Engineer: The target is a DsrE family protein from Desulfovibrio: MADALCLHIDANDPARLRLALKNARNYLTVVGEAPVTLLANGPAVNLFTAPNPELEAMAAELTGKGVRIELCQFALNEHKITPEQLWSCCTVVPAGMGALVEMQRKGYAYVKP

The starting nanobody, numbered sequentially along its chain, is: QVQLQESGGGLVQAGGSLRLSCAASGRIFSNYPMGWFRQAPGKEREFVATVDGRFDEIVYADFVKGRFTLSRDNAKNMVYLQMNSLKPEDTAVYYCGASRNYWDTDTSGGINYWGQGTQVTVSS

Predicted complex (target, then binder):
Amino acid sequence: MADALCLHIDANDPARLRLALKNARNYLTVVGEAPVTLLANGPAVNLFTAPNPELEAMAAELTGKGVRIELCQFALNEHKITPEQLWSCCTVVPAGMGALVEMQRKGYAYVKP
Amino acid sequence: QVQLQESGGGLVQAGGSLRLSCAASGRIFSNYPMGWFRQAPGKEREFVATVDGRFDEIVYADFVKGRFTLSRDNAKNMVYLQMNSLKPEDTAVYYCGASRNYWDTDTSGGINYWGQGTQVTVSS
Repeated sequence: MADALCLHIDANDPARLRLALKNARNYLTVVGEAPVTLLANGPAVNLFTAPNPELEAMAAELTGKGVRIELCQFALNEHKITPEQLWSCCTVVPAGMGALVEMQRKGYAYVKP
Repeated sequence: QVQLQESGGGLVQAGGSLRLSCAASGRIFSNYPMGWFRQAPGKEREFVATVDGRFDEIVYADFVKGRFTLSRDNAKNMVYLQMNSLKPEDTAVYYCGASRNYWDTDTSGGINYWGQGTQVTVSS
């Protein structure tokens, strides 16, 4: 539990997503097993609808290892993104800020790459 | 569009077992809380068990501990309720429920989507 990690991105910037995914991979390499969640809100939700074979493959690899990728429903609505447009590894939370608060209450370390 | 489909109900003698299944389709994501409620004739729908897909925490109603086991298969978007040591008072329609929020999911008011229900009848 003390090893749980929340990675938070909010910019529509593939380099930020790549860095977050690398951070998750490197963390798990060092610690072995830990709860890891990547939370996207704001414009970052757009990244998960765009074709990007490399980033999609990285995300699928990490979710296969138990990393959770959670997107803010309010952000999806604002950017007119339907759940069907999302990469299959993505899930949705009602509100990104609520999810972040809840994770911190559960002892997740908060990191914004 | 969200659909929940229960199966596995039926008639069983006291002491027996049943396994209920709930298939989720549409826009129910694997991190949505899902669970089971039941309703006997003339009674209010009551909480049985839920699982939180974000933290993998399972909560059971007090009357259920030790007899029922809830499990979830996120790859198939399925939730199961293994019911053992069944008693006549377990007779009810069992409903699968899903919520878009992470609070009050142990009450019917906290559930956003319901299945049609499956009848479980336990004879003495």

Analyst: All structures and outcomes here are computed predictions about the interface, not measurements.

Engineer: What does Asn31Val + Phe55Tyr do to the nanobody?

Analyst: The modelled interaction gets weaker. In CDR1, Asn31 hydrogen-bonds to the backbone of target Val92, which a valine side chain cannot do. In CDR2, Phe55 rests against target Glu102, Met103, Lys106 and Tyr108. The variant cannot be placed reliably, so its own contacts are unknown.

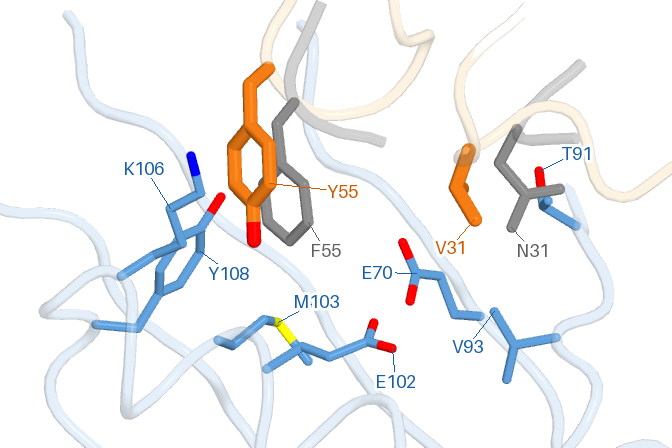
Asn31Val + Phe55Tyr, with old side chains gray, new ones orange and target residues, including Thr91, Met103 and Tyr108, blue. Only one of the repeated predictions is pictured each time, with dashes for its possible hydrogen bonds; the text goes by what most predictions agree on, which may be fewer bonds.

Engineer: And Arg27Asn + Arg54Lys?

Analyst: This weakens the predicted interaction. Binder Arg27 only grazes the target, but Arg54 in CDR2 forms salt bridges with target Glu70 and Glu102. Lysine keeps the charge and may miss arginine's broad hydrogen-bonding group, though there is no dependable pose to check.

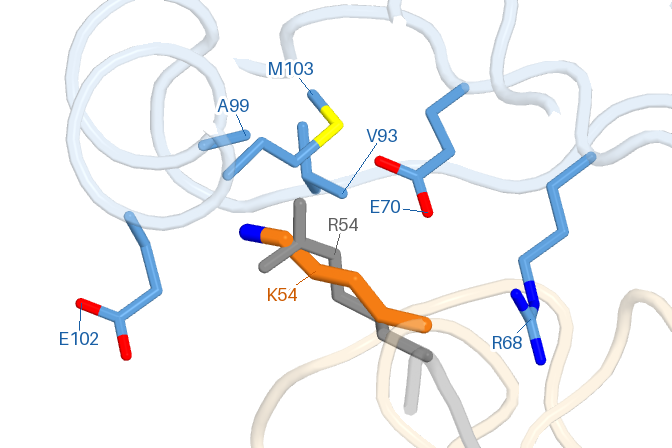
Arg54Lys with target Arg68, Glu70 and Glu102.

Engineer: How about Arg27Tyr + Asp56Ile?

Analyst: Modelled binding is weaker, and the placement is uncertain. Binder Asp56 pairs with target Arg68, and isoleucine has no charge to sustain that salt bridge. Either mutation could be responsible.

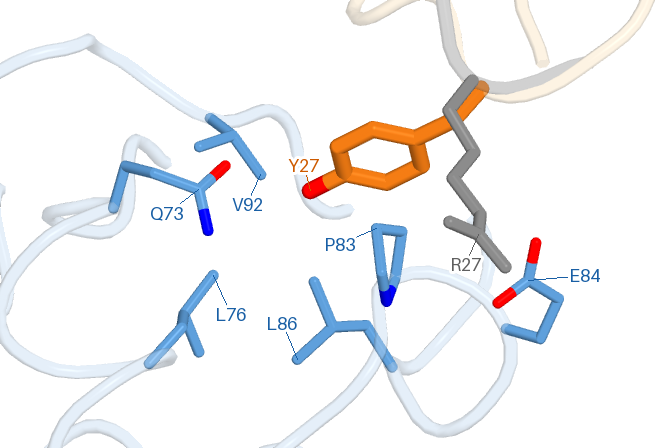
Arg27Tyr laid onto the earlier pose, with target Pro83 and Glu84.

Engineer: What happens in CDR3 with Arg100Leu + Tyr102Asp?

Analyst: The computed interaction weakens. Binder Tyr102 leans on target Pro94, which binder Arg100 just brushes. A small, charged aspartate may suit that nonpolar ring poorly, but the variant has no trustworthy pose.

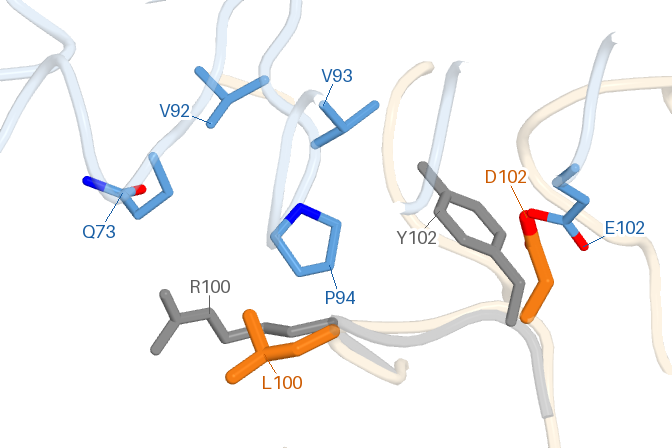
Arg100Leu + Tyr102Asp overlaid on the earlier pose, with target Val93 and Pro94.

Engineer: What about Asn31Ile + Arg54Asn?

Analyst: It comes out weaker in the model, with no clear docking position. Isoleucine cannot supply the side-chain hydrogen bond to target Val92, and neutral asparagine cannot form the salt bridges to target Glu70 and Glu102. Both losses may matter.

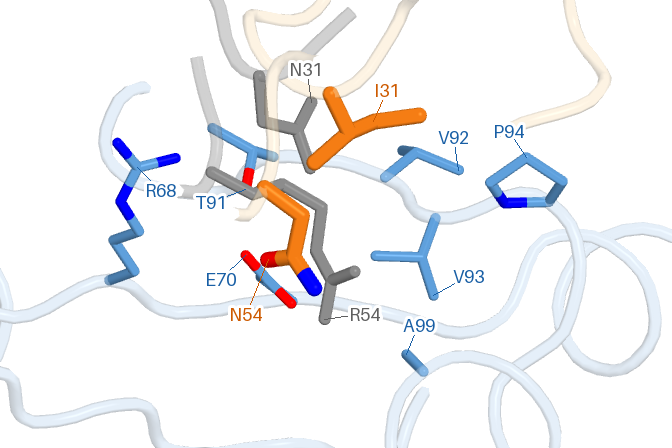
Asn31Ile + Arg54Asn with target Arg68, Glu70 and Val92.

Engineer: How does Arg27Tyr + Phe29Tyr fare?

Analyst: Predicted binding weakens. Phe29 in CDR1 lies against target Pro83, Thr91 and Val92. An added hydroxyl might be awkward there, but with paired mutations and an unresolved pose, that is a guess.

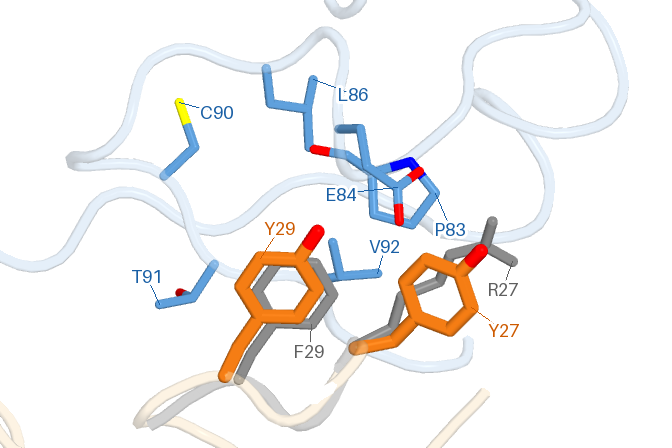
Arg27Tyr + Phe29Tyr laid onto the earlier pose, with target Pro83, Thr91 and Val92.

Engineer: And Arg27Pro + Asn31Asp?

Analyst: The modelled interaction is weaker, so the starting design remains the incumbent. Proline may constrain CDR1, and aspartate lacks the amide that could donate a hydrogen bond to the backbone of target Val92. No reliable pose confirms either idea.

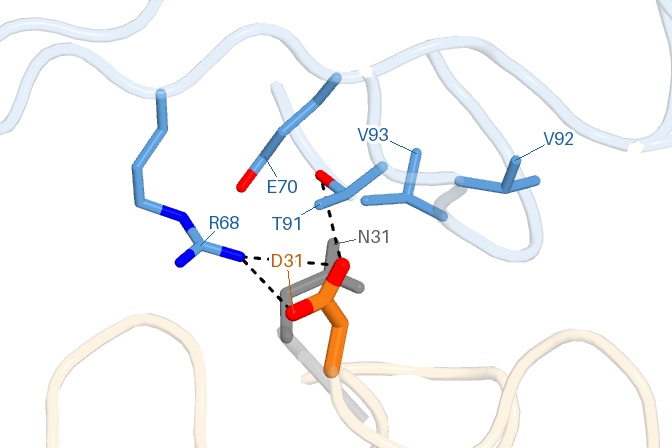
Asn31Asp with target Glu70, Thr91 and Val92.

Engineer: What does Tyr102His do by itself?

Analyst: The modelled interaction gets much stronger, and this becomes the incumbent. Where tyrosine rests on target Pro94, histidine hydrogen-bonds to target Thr91 and sits against Thr91 and Val93, while its backbone pairs with that of target Val92. The smaller, polar ring seems to let CDR3 settle along this strand.

Elsewhere, binder Arg27 gains contact with target Ser88, and binder Phe29 with target Ala60 and Thr63. That suggests the whole nanobody sits differently, so the gain probably goes beyond the local bonds.

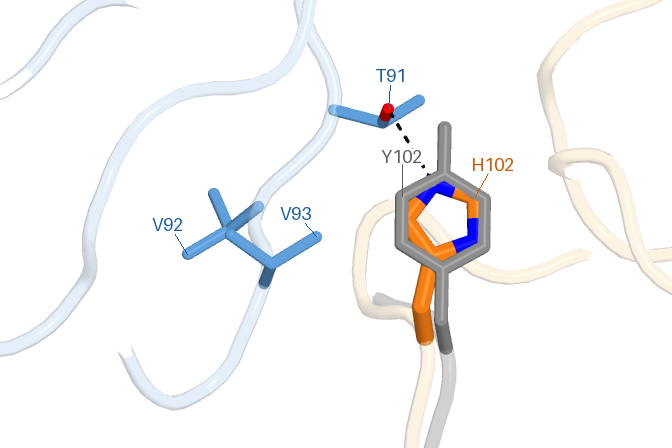
Tyr102His with target Thr91, Val92 and Val93, the old binder laid onto the new pose.

Engineer: From there, what about Trp103Met in CDR3?

Analyst: That step weakens predicted binding. The broad tryptophan ring covers target Gln73, Val92, Val93 and Pro94, whereas methionine keeps only Pro94. Binder His102 also loses target Val93, and binder Arg54 loses its hydrogen bond to the backbone of target Ala99. Thinner packing is a likely cause.

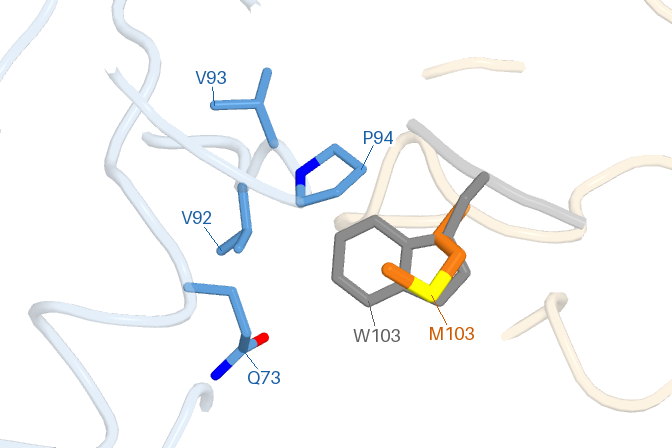
Trp103Met with target Gln73, Val92, Val93 and Pro94.

Engineer: And the combination Asn101Arg + Trp103Met?

Analyst: Together they strengthen the modelled interaction, and both carry forward. Binder Asn101 hardly reaches target Val92, but the longer arginine lies against it and hydrogen-bonds to target Gln73. The methionine now touches target Gln73, Val93 and Pro94, although binder Arg54 loses its contacts with target Ala99. Since Trp103Met alone is unfavorable, the gain points to Arg101, at least with methionine beside it.

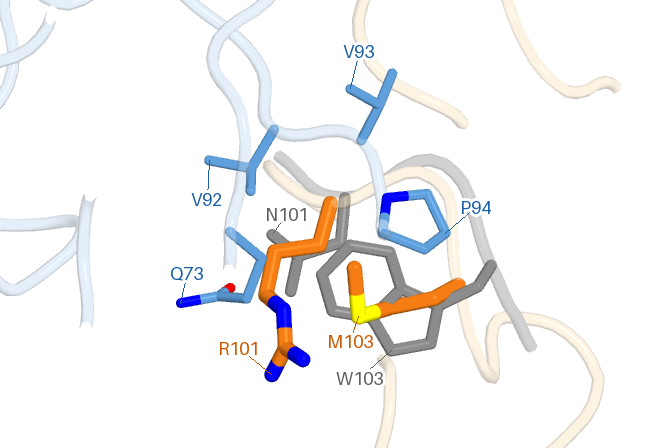
Asn101Arg + Trp103Met with target Gln73, Val92, Val93 and Pro94.

Engineer: What comes of Arg27Phe + Arg100Tyr?

Analyst: A much weaker predicted interaction, with no settled pose. In the incumbent, binder Arg27 hydrogen-bonds to target Ser88, and binder Arg100 to the backbone of target Trp87, Cys90 and Val92. Aromatic rings probably cannot replace arginine as a flexible hydrogen-bond donor along the target's loop, though the step does not separate the mutations.

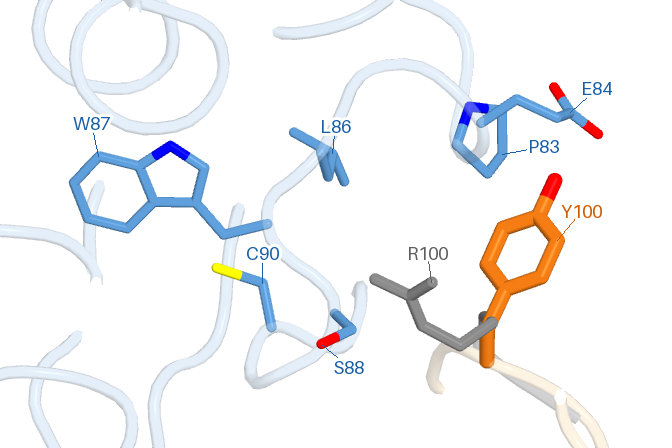
Arg100Tyr overlaid on the earlier pose, with target Trp87, Ser88 and Cys90.

Engineer: How about Asn31Gln + Glu57Gly?

Analyst: The computed interaction gets weaker. Binder Asn31 now hydrogen-bonds to the backbone of target Cys89, while the longer glutamine reaches that of target Thr63 and Val67 instead. Glycine removes the salt bridge from binder Glu57 to target Lys106. The bridge from binder Asp56 to target Arg68 also goes, along with some packing, and these losses may outweigh the new bonds.

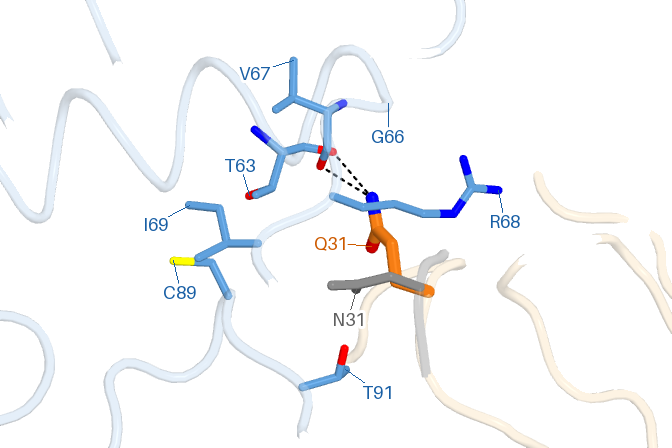
Asn31Gln with target Thr63, Val67, Arg68 and Cys89.

Engineer: What is the effect of Phe55Gly + His102Pro?

Analyst: Modelled binding weakens sharply, and the variant has no credible placement. Glycine removes the ring that lies against target Met103 and Tyr108. Proline cannot reproduce histidine's hydrogen bond to target Thr91, and lacking a backbone NH, it may disrupt the pairing with target Val92. Either change could be costly.

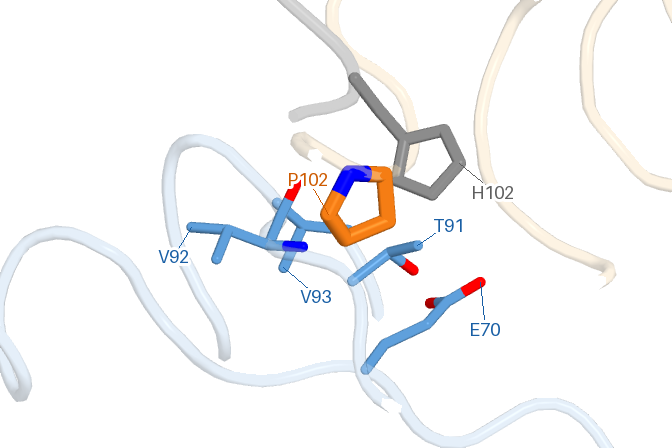
His102Pro laid onto the earlier pose, with target Thr91, Val92 and Val93.

Engineer: And Asn31Gln + Arg101Ser?

Analyst: The interaction is predicted to be far weaker. Glutamine again switches to target Thr63 and Val67, while the short serine loses the hydrogen bond to target Gln73 and only skims Val92. This fits a useful role for binder Arg101, although the glutamine may share the blame.

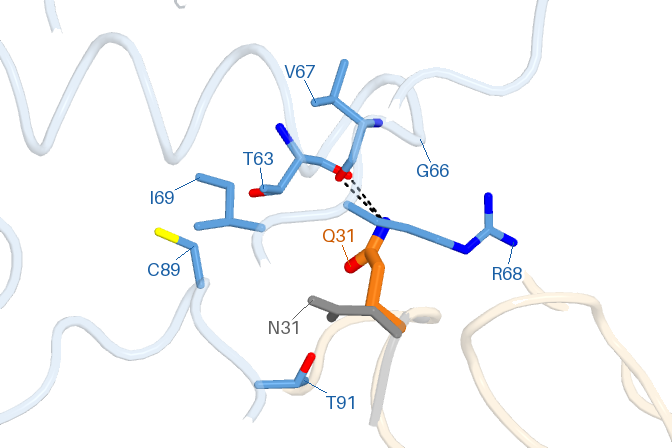
Asn31Gln with target Thr63, Val67, Cys89 and Thr91.

Engineer: What does Phe29Trp + Gly109Ser give?

Analyst: A stronger modelled interaction, making this the incumbent. Tryptophan keeps phenylalanine's contacts with target Thr63, Ser88 and Cys89, extends to Ala60, and hydrogen-bonds to Ser88, including its backbone. Binder Arg27 gives up its own hydrogen bond to that serine, and binder Asn31 and Met103 lose some packing. Binder position 109 makes no lasting target contact either way, so the larger ring with its NH donor is the likelier cause, though it is not tested alone.

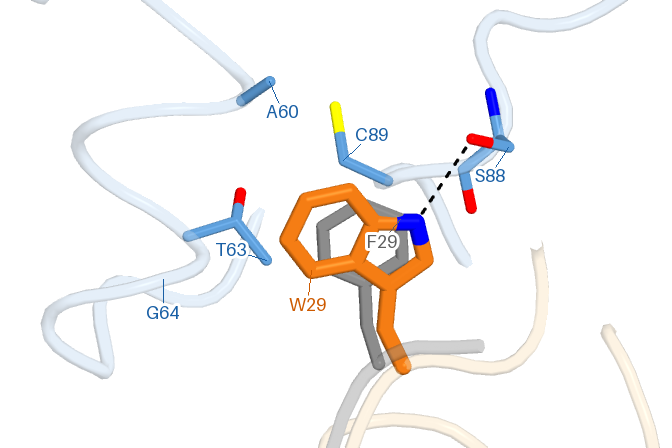
Phe29Trp with target Ala60, Thr63, Ser88 and Cys89.

Engineer: How does Arg54Asn + Arg100Leu compare?

Analyst: Predicted binding is much weaker, with the docking left uncertain. Asparagine cannot keep the salt bridges to target Glu70 and Glu102. Binder Arg100 now hydrogen-bonds to the backbone of target Pro83, Trp87 and Cys90, and leucine's side chain has no donor. Both CDR2 and CDR3 plausibly lose an anchor.

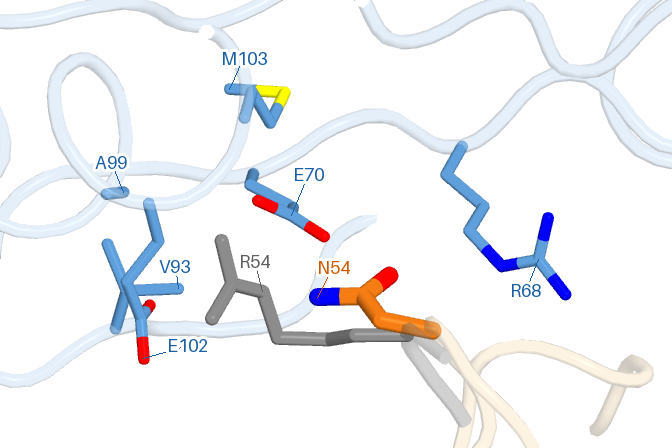
Arg54Asn overlaid on the earlier pose, with target Glu70, Val93 and Glu102.

Engineer: And Arg54Glu alone?

Analyst: It greatly weakens the modelled interaction, so the incumbent stays. No convincing pose emerges, but an acid in place of the arginine bridging target Glu70 and Glu102 would be expected to turn attraction into repulsion. Here the effect belongs to binder position 54 alone.

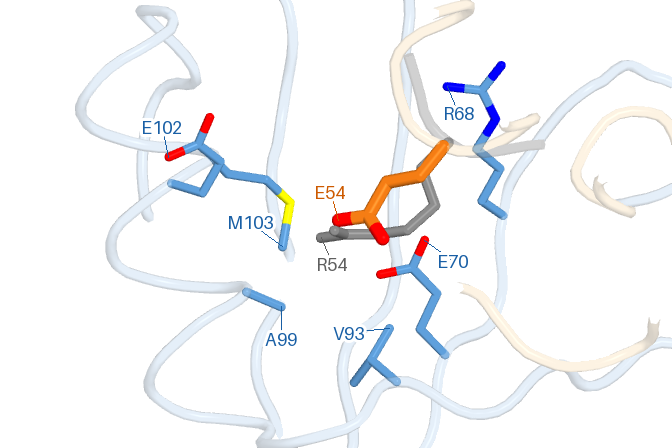
Arg54Glu with target Arg68, Glu70 and Glu102.

Engineer: Which design comes out best overall?

Analyst: The one carrying Phe29Trp + Asn101Arg + Tyr102His + Trp103Met + Gly109Ser. Its interface is confidently predicted, and its modelled interaction is far stronger than the starting design's. Its sequence is: QVQLQESGGGLVQAGGSLRLSCAASGRIWSNYPMGWFRQAPGKEREFVATVDGRFDEIVYADFVKGRFTLSRDNAKNMVYLQMNSLKPEDTAVYYCGASRRHMDTDTSSGINYWGQGTQVTVSS

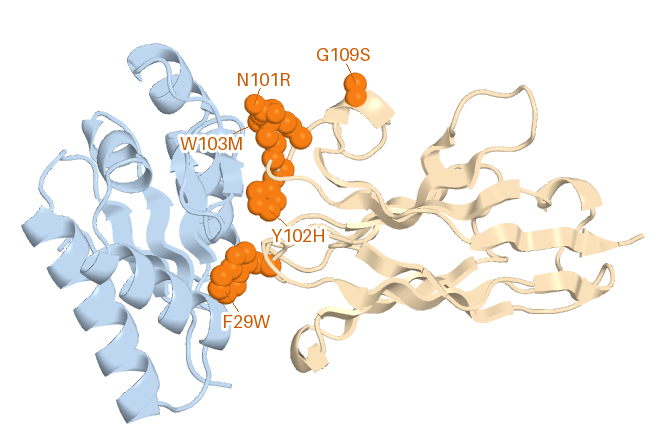
The whole final complex, with the target pale blue, the binder pale orange and side chains that differ from the start as orange spheres.

Engineer: So what does this target want from a binder?

Analyst: The predictions favor a CDR3 that follows the target strand from Thr91 to Val93. On the binder, that means a compact, polar histidine at 102, the clearest single gain, with long hydrogen-bond donors before it: Arg101 for target Gln73, and Arg100 for the target backbone around Trp87 and Cys90.

In CDR2, they favor a positive Arg54 facing target Glu70 and Glu102, with aromatic Phe55 against target Met103 and Tyr108, and acidic Glu57 beside target Lys106. In CDR1, a large ring that can hydrogen-bond, Trp29, appears to suit the space between target Thr63 and Ser88.

They argue against an acid at binder position 54, and against methionine at 103 without Arg101. Replacing binder Arg100, stripping the side chains at 55 or 57, changing Asn31 and putting proline at 102 also look unfavorable, though those warnings rest on paired mutations and are less certain.